A histidine on a strand of Protein Abitram, from Polyphaga, lay against a cluster of aromatic side chains from the starting nanobody. Beside it stretched a hydrophobic patch, bordered by glutamates and a polar loop.

Target sequence: MIQPDIIDSIDLNSVNAFLPVSDRYYKHKYCIKFSTKEQNLDQRVSFHTNRICMISLAENHPVMKNNKKVAKINCTIDEKINRLLNSTSGKGKRGAQKLMENSILCYIECEDGDVYPVYSCVQGKLLEINENLISNPNLLVTNPVDKGYIALVLPMLNVYESMKNSMLDADEYSKL

Starting nanobody: EVQLVESGGGLVQAGGSLRLSCVASGIISSNSPMAWYRQPPGNERDWVATITRRFTVYADSVKGRFTVSRDNAKNTLYLQMNSLEPEDTATYYCWDFWDQIWGQGTLVTVSS

In silico complex, binder last:
């Protein structure tokens, strides 16, 4: 029994909300700016050892809060952009796809028919969409911070601190 | 359970080379992103490089000198370090994103 009381860490609506020791390598921040009164789209941005960002859904996101069944993670954003085709080959040796904070990483398609966009929240380069979710999409609900994270993003260093400071920490998010 | 064990560290003269290994003692998917970090004496752990299924990325301080690779048949992640400088002195750690685990580290000392 390692997390009997983690109410003050990650999951505000869970009796298991206890901060594990491994959280000292992640600083969890919450991006709420894409949510509206009509639709909660809250996301967690986890900064690993002050550099690599892991994107996941926050506790109040409908998929997490209502424990929705996910049918598919759709990484085709439009006719020209597929986040799964993130490669170092191709035009001009560009490498990883460039992201703005409002860049869509994927759509979560639920079995109930609801579809949710997932935003980068982070200006930087897309390192990966978690391909674990292609074959096992419900991992994003059951294992959001380990095998079921949505994406890894390498943030731009020149905006790193301002981006991090513009998001809520876990205590601020828990009060919502 | 997956455990990561780094090896290959040691004392090397400036300008020299070392190859670090990170061996997994469990099943690590070839699709899992992995990374190298380093912790210079008295400092915080710094990112060095990340390898994903599709490409690699490097910190500016090591780009062109370090190469990360993986051998899925041996469950091993490598860091080839060339043109080593005294500021590369650090304990080097590997990290597995899917299993959320660190290795124990291997010390690299670069002397002038």
């Amino acid at each position: 029994m390692i997390q009997p009381d983690i109410i003050d860490s990650i999951d505000l609506n869970s009796v298991n909300a206890f901060l594990p020791v491994s959280d000292r390598y992640y600083k969890h921040k919450y991006c709420i700016k894409f949510s509206t009164k009509e639709q909660n789209l809250d996301q967690r941005v986890s900064f690993h050892t002050n550099r690599i960002c892991m994107i996941s859904l926050a506790e109040n996101h409908p998929v997490m809060k209502n424990n929705k069944k996910v049918a598919k993670i759709n990484c085709t954003i439009d006719e020209k952009i597929n986040r799964l085709l993130n490669s170092t080959s191709g035009k001009g040796k560009r490498g990883a796809q460039k992201l703005m904070e409002n860049s869509i990483l994927c759509y979560i398609e639920c079995e109930d028919g609801d579809v949710y966009p997932v935003y980068s929240c982070v200006q930087g380069k897309l390192l990966e969409i978690n391909e674990n979710l292609i074959s096992n999409p419900n991992l994003l609900v059951t294992n959001p911070v380990d095998k079921g994270y949505i994406a890894l993003v390498l943030p731009m260093l020149n905006v790193y601190e301002s981006m991090k400071n513009s998001m809520l920490d876990a205590d601020e998010y828990s009060k919502l | 359970e997956v455990q990561l064990v780094e090896s290959g560290g040691g004392l090397v003269q400036a300008g020299g080379s070392l190859r670090l290994s990170c061996v997994a003692s469990g099943i690590i998917s070839s699709n899992s992103p992995m990374a190298w970090y380093r912790q210079p004496p008295g400092n915080e752990r710094d990112w060095v490089a990340t390898i994903t299924r599709r490409f690699t990325v490097y910190a500016d301080s090591v780009k062109g000198r370090f190469t990360v690779s993986r051998d899925n048949a041996k469950n091993t992640l490598y860091l080839q370090m060339n043109s080593l400088e005294p500021e590369d002195t650090a304990t080097y750690y590997c990290w597995d994103f899917w299993d959320q685990i660190w290795g124990q580290g291997t010390l690299v000392t670069v002397s002038s």

All structures and outcomes here were predicted by computer, and none was checked by experiment. Residues are numbered sequentially along each chain, without an antibody numbering scheme.

That histidine, His48, touched the binder's Tyr37, Trp95 and Trp102. The binder's CDR2 loop (positions 50 to 57 here) faced the target's Leu127, Glu128 and Glu131, while its CDR3 loop reached from the hydrophobic Ile52 and Leu152 to Tyr26 and Lys147. Each trial made a few swaps in the baseline, the best design up to that point.

When R54T and F55M were introduced in trial 1, predicted binding improved. The binder's Arg54 had formed a salt bridge with the target's Glu131 and a hydrogen bond to the Leu84 backbone, whereas threonine rested against Thr88. Methionine kept the phenylalanine's packing on the target's Ala96 and Leu127 but left Asn86. A flexible side chain may have fitted there more easily, though neither swap was tested alone. Both entered the baseline.

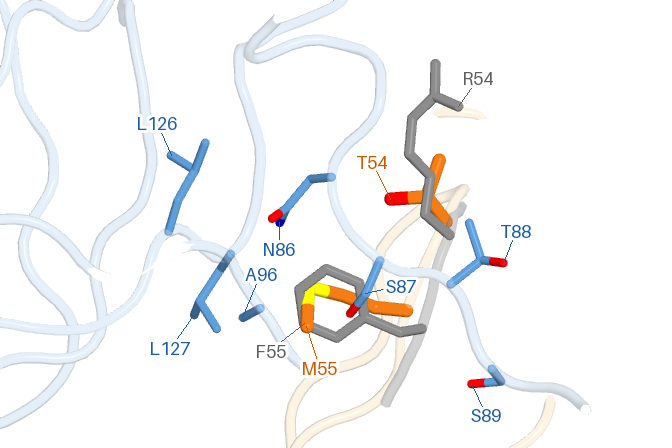
R54T and F55M near the target's Asn86, Thr88, Ala96 and Leu127, with old side chains gray, new ones orange and target residues blue. In every panel, a dashed line is a polar contact in that particular model; the text counts only contacts that most of the models share.

Under T52R, R53Y and F97W in trial 2, predicted binding was far worse, and the binder could not be placed reliably. Its Thr52 had packed on the target's Glu128, Arg53 had paired with Glu131, and Phe97 had covered Ile52 and Leu152. Lost charge pairing or crowding by larger side chains could each have been responsible.

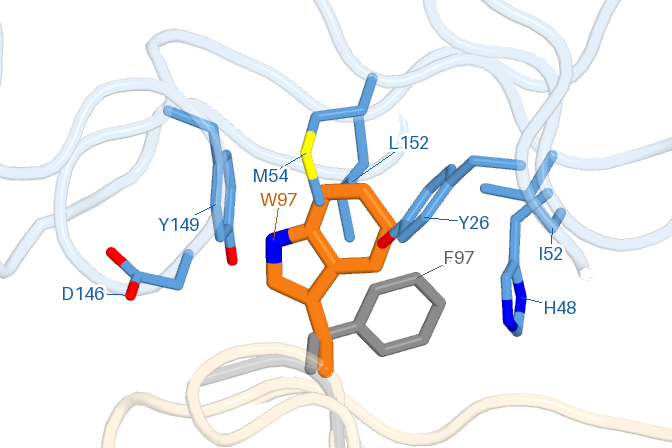
F97W, overlaid on the baseline pose, among the target's His48, Ile52 and Leu152.

With R53Q, M55N and W98E in trial 3, the modelled interaction was badly undermined. The binder's Trp98 had hydrogen-bonded to the target's Asn130 and Tyr149. The variant docked differently, with Glu98 against the target's Ile104 and Tyr107, and Gln53 and Asn55 only grazing the surface. The new contacts evidently did not replace the old site.

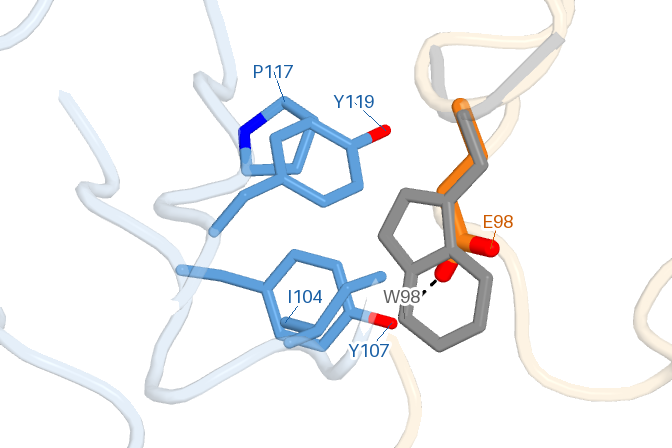
W98E near the target's Ile104 and Tyr107, with the old binder overlaid on the new pose.

When trial 4 brought in N31Y and T52V, predicted binding weakened sharply and no dependable pose emerged. The binder's Asn31, in CDR1, had brushed the target's Glu128, and Thr52 had packed on it. A bulky ring and a lost hydroxyl may have suited that charged neighbour poorly.

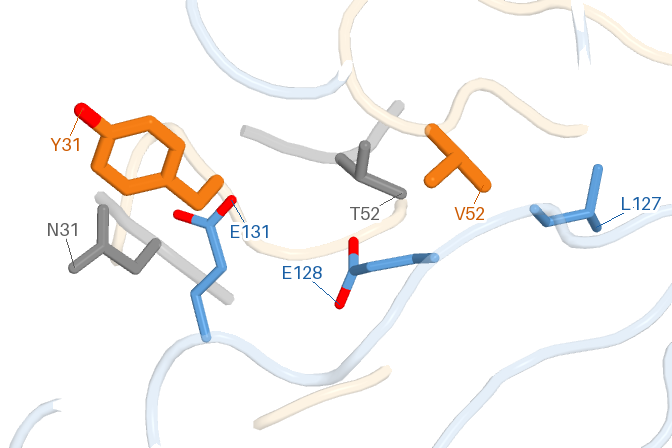
N31Y and T52V beside the target's Leu127, Glu128 and Glu131.

Under M55N and F97M in trial 5, binding was expected to be much worse, with the docking left uncertain. Both swaps altered hydrophobic contacts: polar asparagine replaced the methionine on the target's Ala96 and Leu127, and a flexible chain replaced the ring on Ile52 and Leu152.

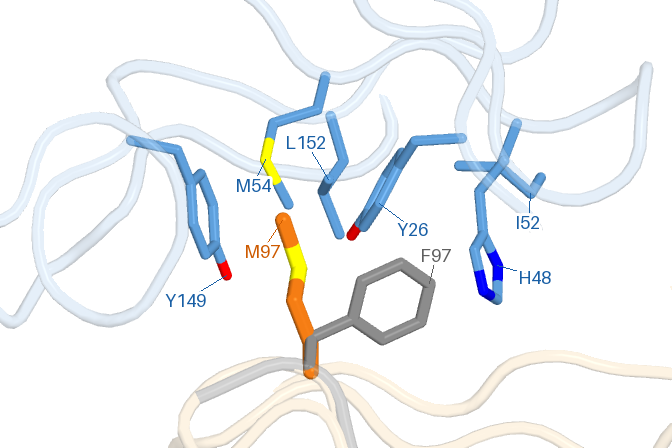
F97M, overlaid on the baseline pose, near the target's Ile52, Met54 and Leu152.

Owing to F97M and D99E in trial 6, the computed interaction suffered heavily, again without a trustworthy pose. The binder's Asp99 had only skimmed the target's Lys147, and glutamate preserved its charge, so the loss of the Phe97 ring seemed the likelier cause.

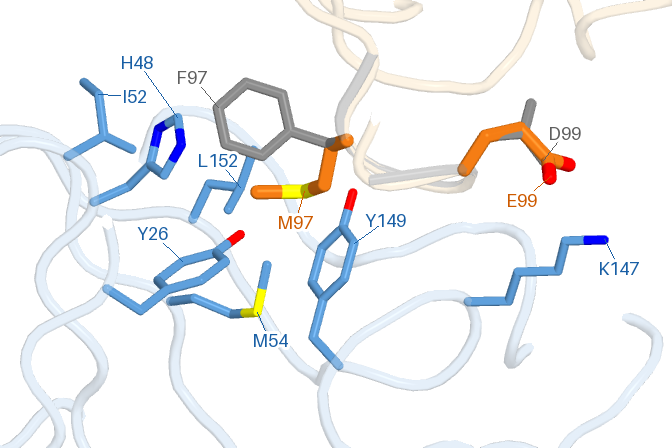
F97M and D99E, overlaid on the baseline pose, near the target's Ile52, Lys147 and Leu152.

When R53Q and W98E were introduced in trial 7, predicted binding fell steeply. Neutral Gln53 lost the salt bridge to the target's Glu131 and scarcely reached it. Glu98 hydrogen-bonded to the target's Asn132 but gave up the tryptophan's contacts with Asn130 and Tyr149. With Thr54 in place, this stretch of CDR2 had no arginine left to face the glutamates.

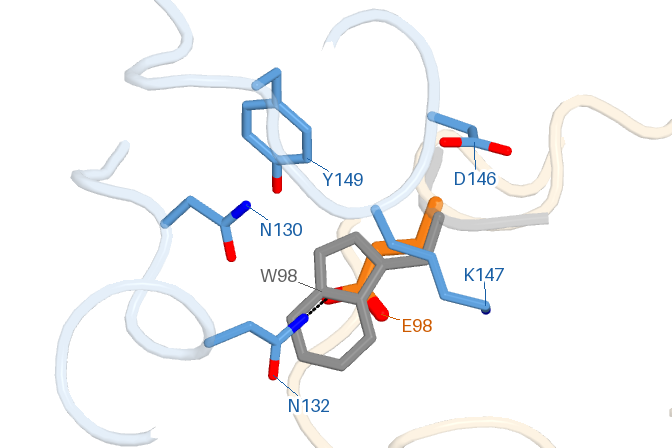
W98E among the target's Asn130, Asn132 and Tyr149.

Under R53Q and Q100N in trial 8, predicted binding was far worse, and the binder's position was unresolved. Besides removing the charge facing the target's Glu131, the swaps shortened the binder's Gln100, which had hydrogen-bonded to Tyr26 and packed on Asp146.

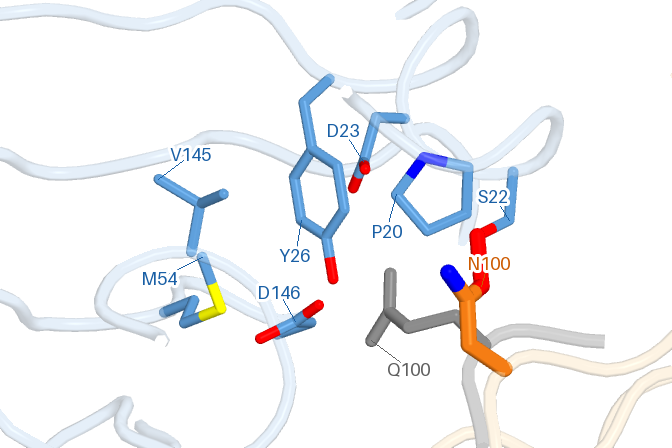
Q100N near the target's Tyr26, Val145 and Asp146.

Through T54R and W98E in trial 9, the modelled interaction was reinforced. The restored Arg54 regained the target's Glu131 and the Leu84 backbone, while Glu98 again traded the tryptophan's contacts for a hydrogen bond to Asn132. The binder's Thr52 also gained a hydrogen bond to the target's Leu127 backbone, and Phe97 reached His48. Glu98 was therefore acceptable alongside both arginines, which suggested that the missing positive charge had hurt trial 7. This variant became the baseline.

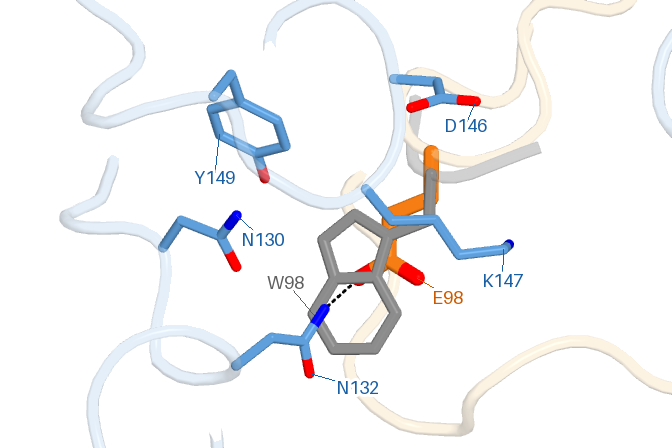
W98E beside the target's Asn132, Lys147 and Tyr149.

When M55N and Q100N were made in trial 10, predicted binding weakened greatly. Asn55 hydrogen-bonded to the target's Leu127 backbone but lost the methionine's packing on Asn86 and Ala96. Asn100 let go of the target's Tyr26 and Asp146. The pose shifted, and the binder's Tyr37 no longer packed on His48, so the disturbance extended into the framework.

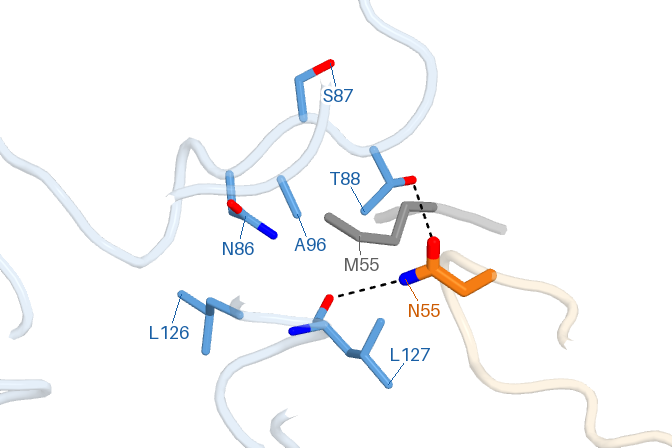
M55N near the target's Asn86, Ala96 and Leu127.

Under P33Y and M55S in trial 11, computed binding was much worse, and no convincing complex formed. The binder's compact Pro33 had sat against the target's Glu128 and Leu152, where tyrosine may have been too large. Serine also removed most of the side chain that had lain on Ala96 and Leu127.

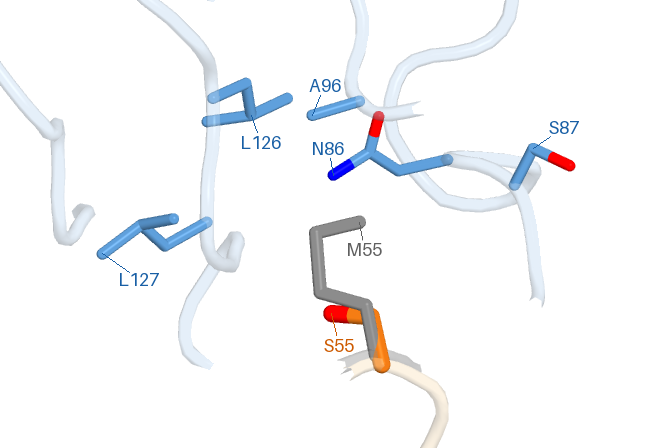
M55S, overlaid on the baseline pose, near the target's Asn86, Ala96 and Leu127.

Due to T50W and V57Y in trial 12, the predicted interaction was severely undermined, leaving the pose in doubt. The binder's Thr50 had lightly touched the target's Ile52 and Leu127, and Val57 had packed on Leu127. Aromatic rings can suit hydrophobic surfaces, but there was probably too little room for this pair.

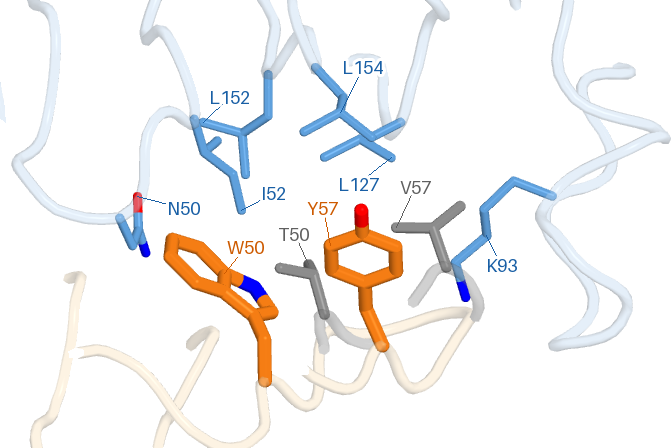
T50W and V57Y near the target's Ile52, Leu127 and Leu154.

When V57L, F97Q and E98P were introduced in trial 13, predicted binding dropped sharply, with no reliable placement. Leucine enlarged the residue on the target's Leu127, and glutamine put a polar group where Phe97 had covered His48, Ile52, Met54 and Leu152. Proline could not keep the glutamate's hydrogen bond to Asn132 and may have distorted CDR3.

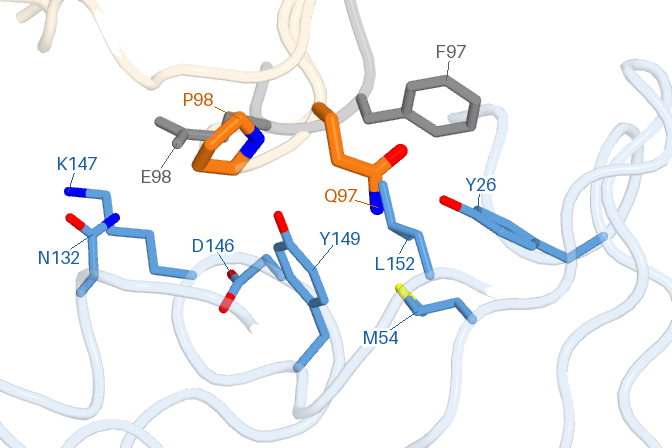
F97Q and E98P near the target's Met54, Asn132 and Leu152.

Under R54G and I101F in trial 14, binding was expected to be far worse. Gly54 formed a backbone hydrogen bond with the target's Thr88 but lost the arginine's links to Leu84 and Glu131. The binder's position 101 made no lasting contact before or after, yet neighbouring Gln100 lost its hydrogen bond to the target's Tyr26. Since threonine had served at 54 earlier, the missing arginine may not have been the whole explanation.

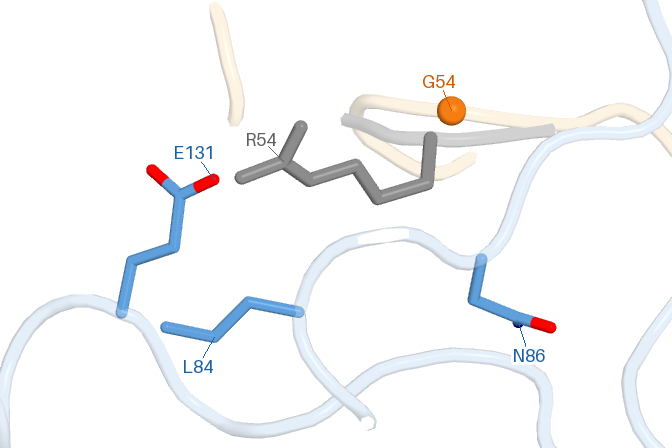
R54G beside the target's Leu84, Asn86 and Glu131.

With M34R, M55G and D99E in trial 15, the modelled interaction was reinforced. The binder's position 34 stayed clear of the target, and Glu99 kept the aspartate's salt bridge to Lys147. Gly55 abandoned the packing on the target's Asn86, Ala96 and Leu127, and Thr52 also left Leu127. In exchange, the binder's Arg53 gained a salt bridge with Glu128, and the Arg54 backbone hydrogen-bonded to Thr88. Glycine may have let CDR2 settle closer, although its effect was not isolated. All three swaps joined the baseline.

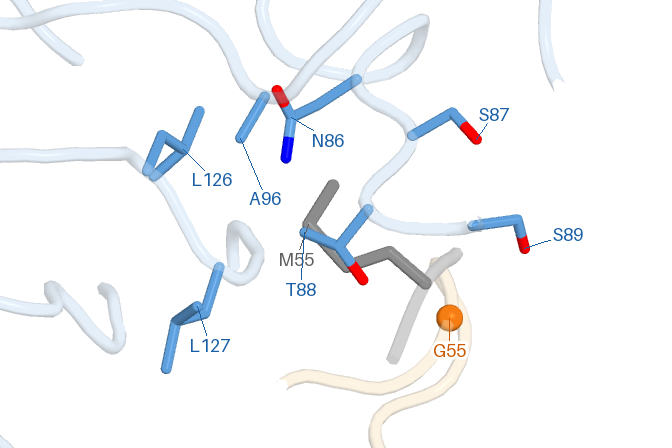
M55G near the target's Thr88, Ser89 and Leu127.

When T52V, R54Y and F97I were tried in trial 16, predicted binding weakened markedly and the docking became unreliable. The binder's Arg54 had by then linked the target's Leu84, Asn86, Thr88 and Glu131, and tyrosine could not supply its charge. The other swaps removed a hydroxyl beside the target's Glu128 and the ring on Ile52 and Leu152.

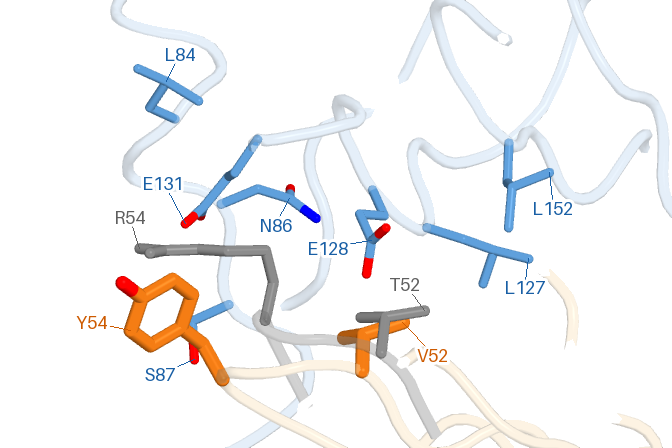
T52V and R54Y near the target's Asn86, Glu128 and Glu131.

Under G55N and Q100N in trial 17, computed binding was far worse. Where glycine had only brushed the target, Asn55 hydrogen-bonded to Asn86, Thr88 and Leu127. Asn100 kept a hydrogen bond to the target's Tyr26 and added the Val145 backbone, but lost the glutamine's packing. Meanwhile the binder's Arg45, Arg53 and Arg54 lost hydrogen bonds to Tyr25, Glu128 and Thr88, respectively. New hydrogen bonds were no guarantee of a gain, and the contacts did not fully explain so large a drop.

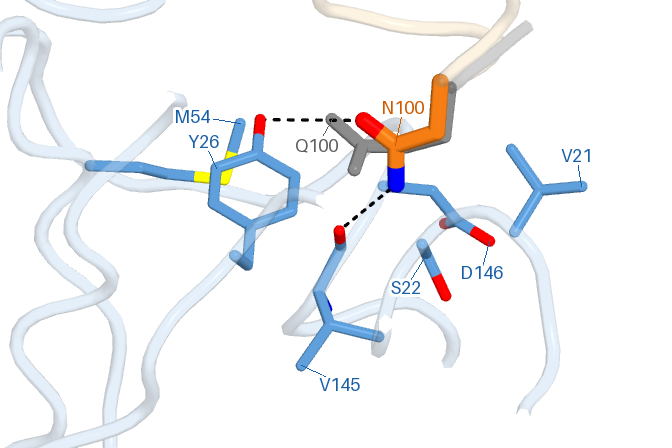
Q100N among the target's Tyr26, Val145 and Asp146.

Due to F97M and Q100N in trial 18, the predicted interaction was strongly undermined, and no credible pose remained. CDR3 gave up both its ring on the target's Ile52 and Leu152 and the glutamine spanning Tyr26 and Asp146.

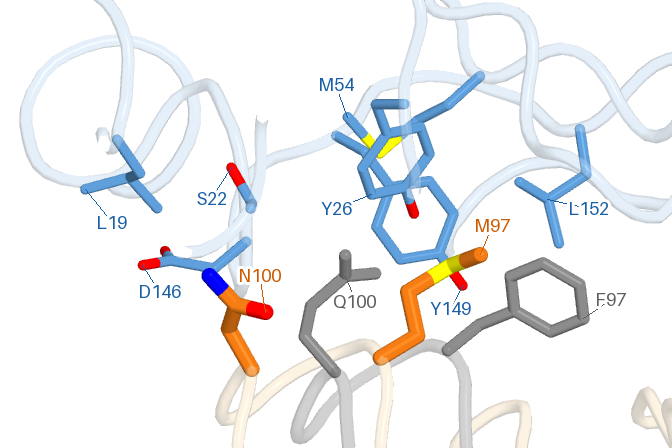
F97M and Q100N near the target's Tyr26, Asp146 and Leu152.

The best design overall came from trial 15 and differed from the start by M34R, F55G, W98E and D99E. Its interface was confidently modelled, and its predicted binding was far better than the starting nanobody's.

Final nanobody: EVQLVESGGGLVQAGGSLRLSCVASGIISSNSPRAWYRQPPGNERDWVATITRRGTVYADSVKGRFTVSRDNAKNTLYLQMNSLEPEDTATYYCWDFEEQIWGQGTLVTVSS

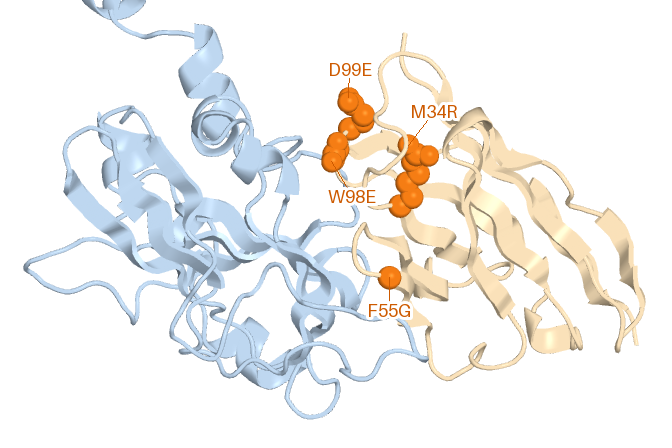
The final complex, with the target pale blue, the binder pale orange and side chains that differ from the start as orange spheres.

For this target, the predictions favored an aromatic core with charged edges. The binder's Tyr37, Trp95 and Trp102 surrounded the target's His48, and Trp47 lay on Ile52 and Leu154, though none of these was varied. Phenylalanine at 97 covered the hydrophobic patch, and glutamine at 100 reached Tyr26 and Asp146; every variant replacing either did far worse. At the edges, the favored arrangement was arginine at 53 and 54 facing the target's Glu128 and Glu131, glycine at 55 beside Thr88, and glutamates at 98 and 99 toward Asn132 and Lys147.

The predictions argued against removing the charge at binder position 53, placing asparagine or serine at 55, replacing Thr52, or adding bulk at 33, 50 and 57. Because swaps always came in groups, these preferences were inferred from combinations, and they were best supported at 53, 97 and 100, where the same pattern recurred with different partners.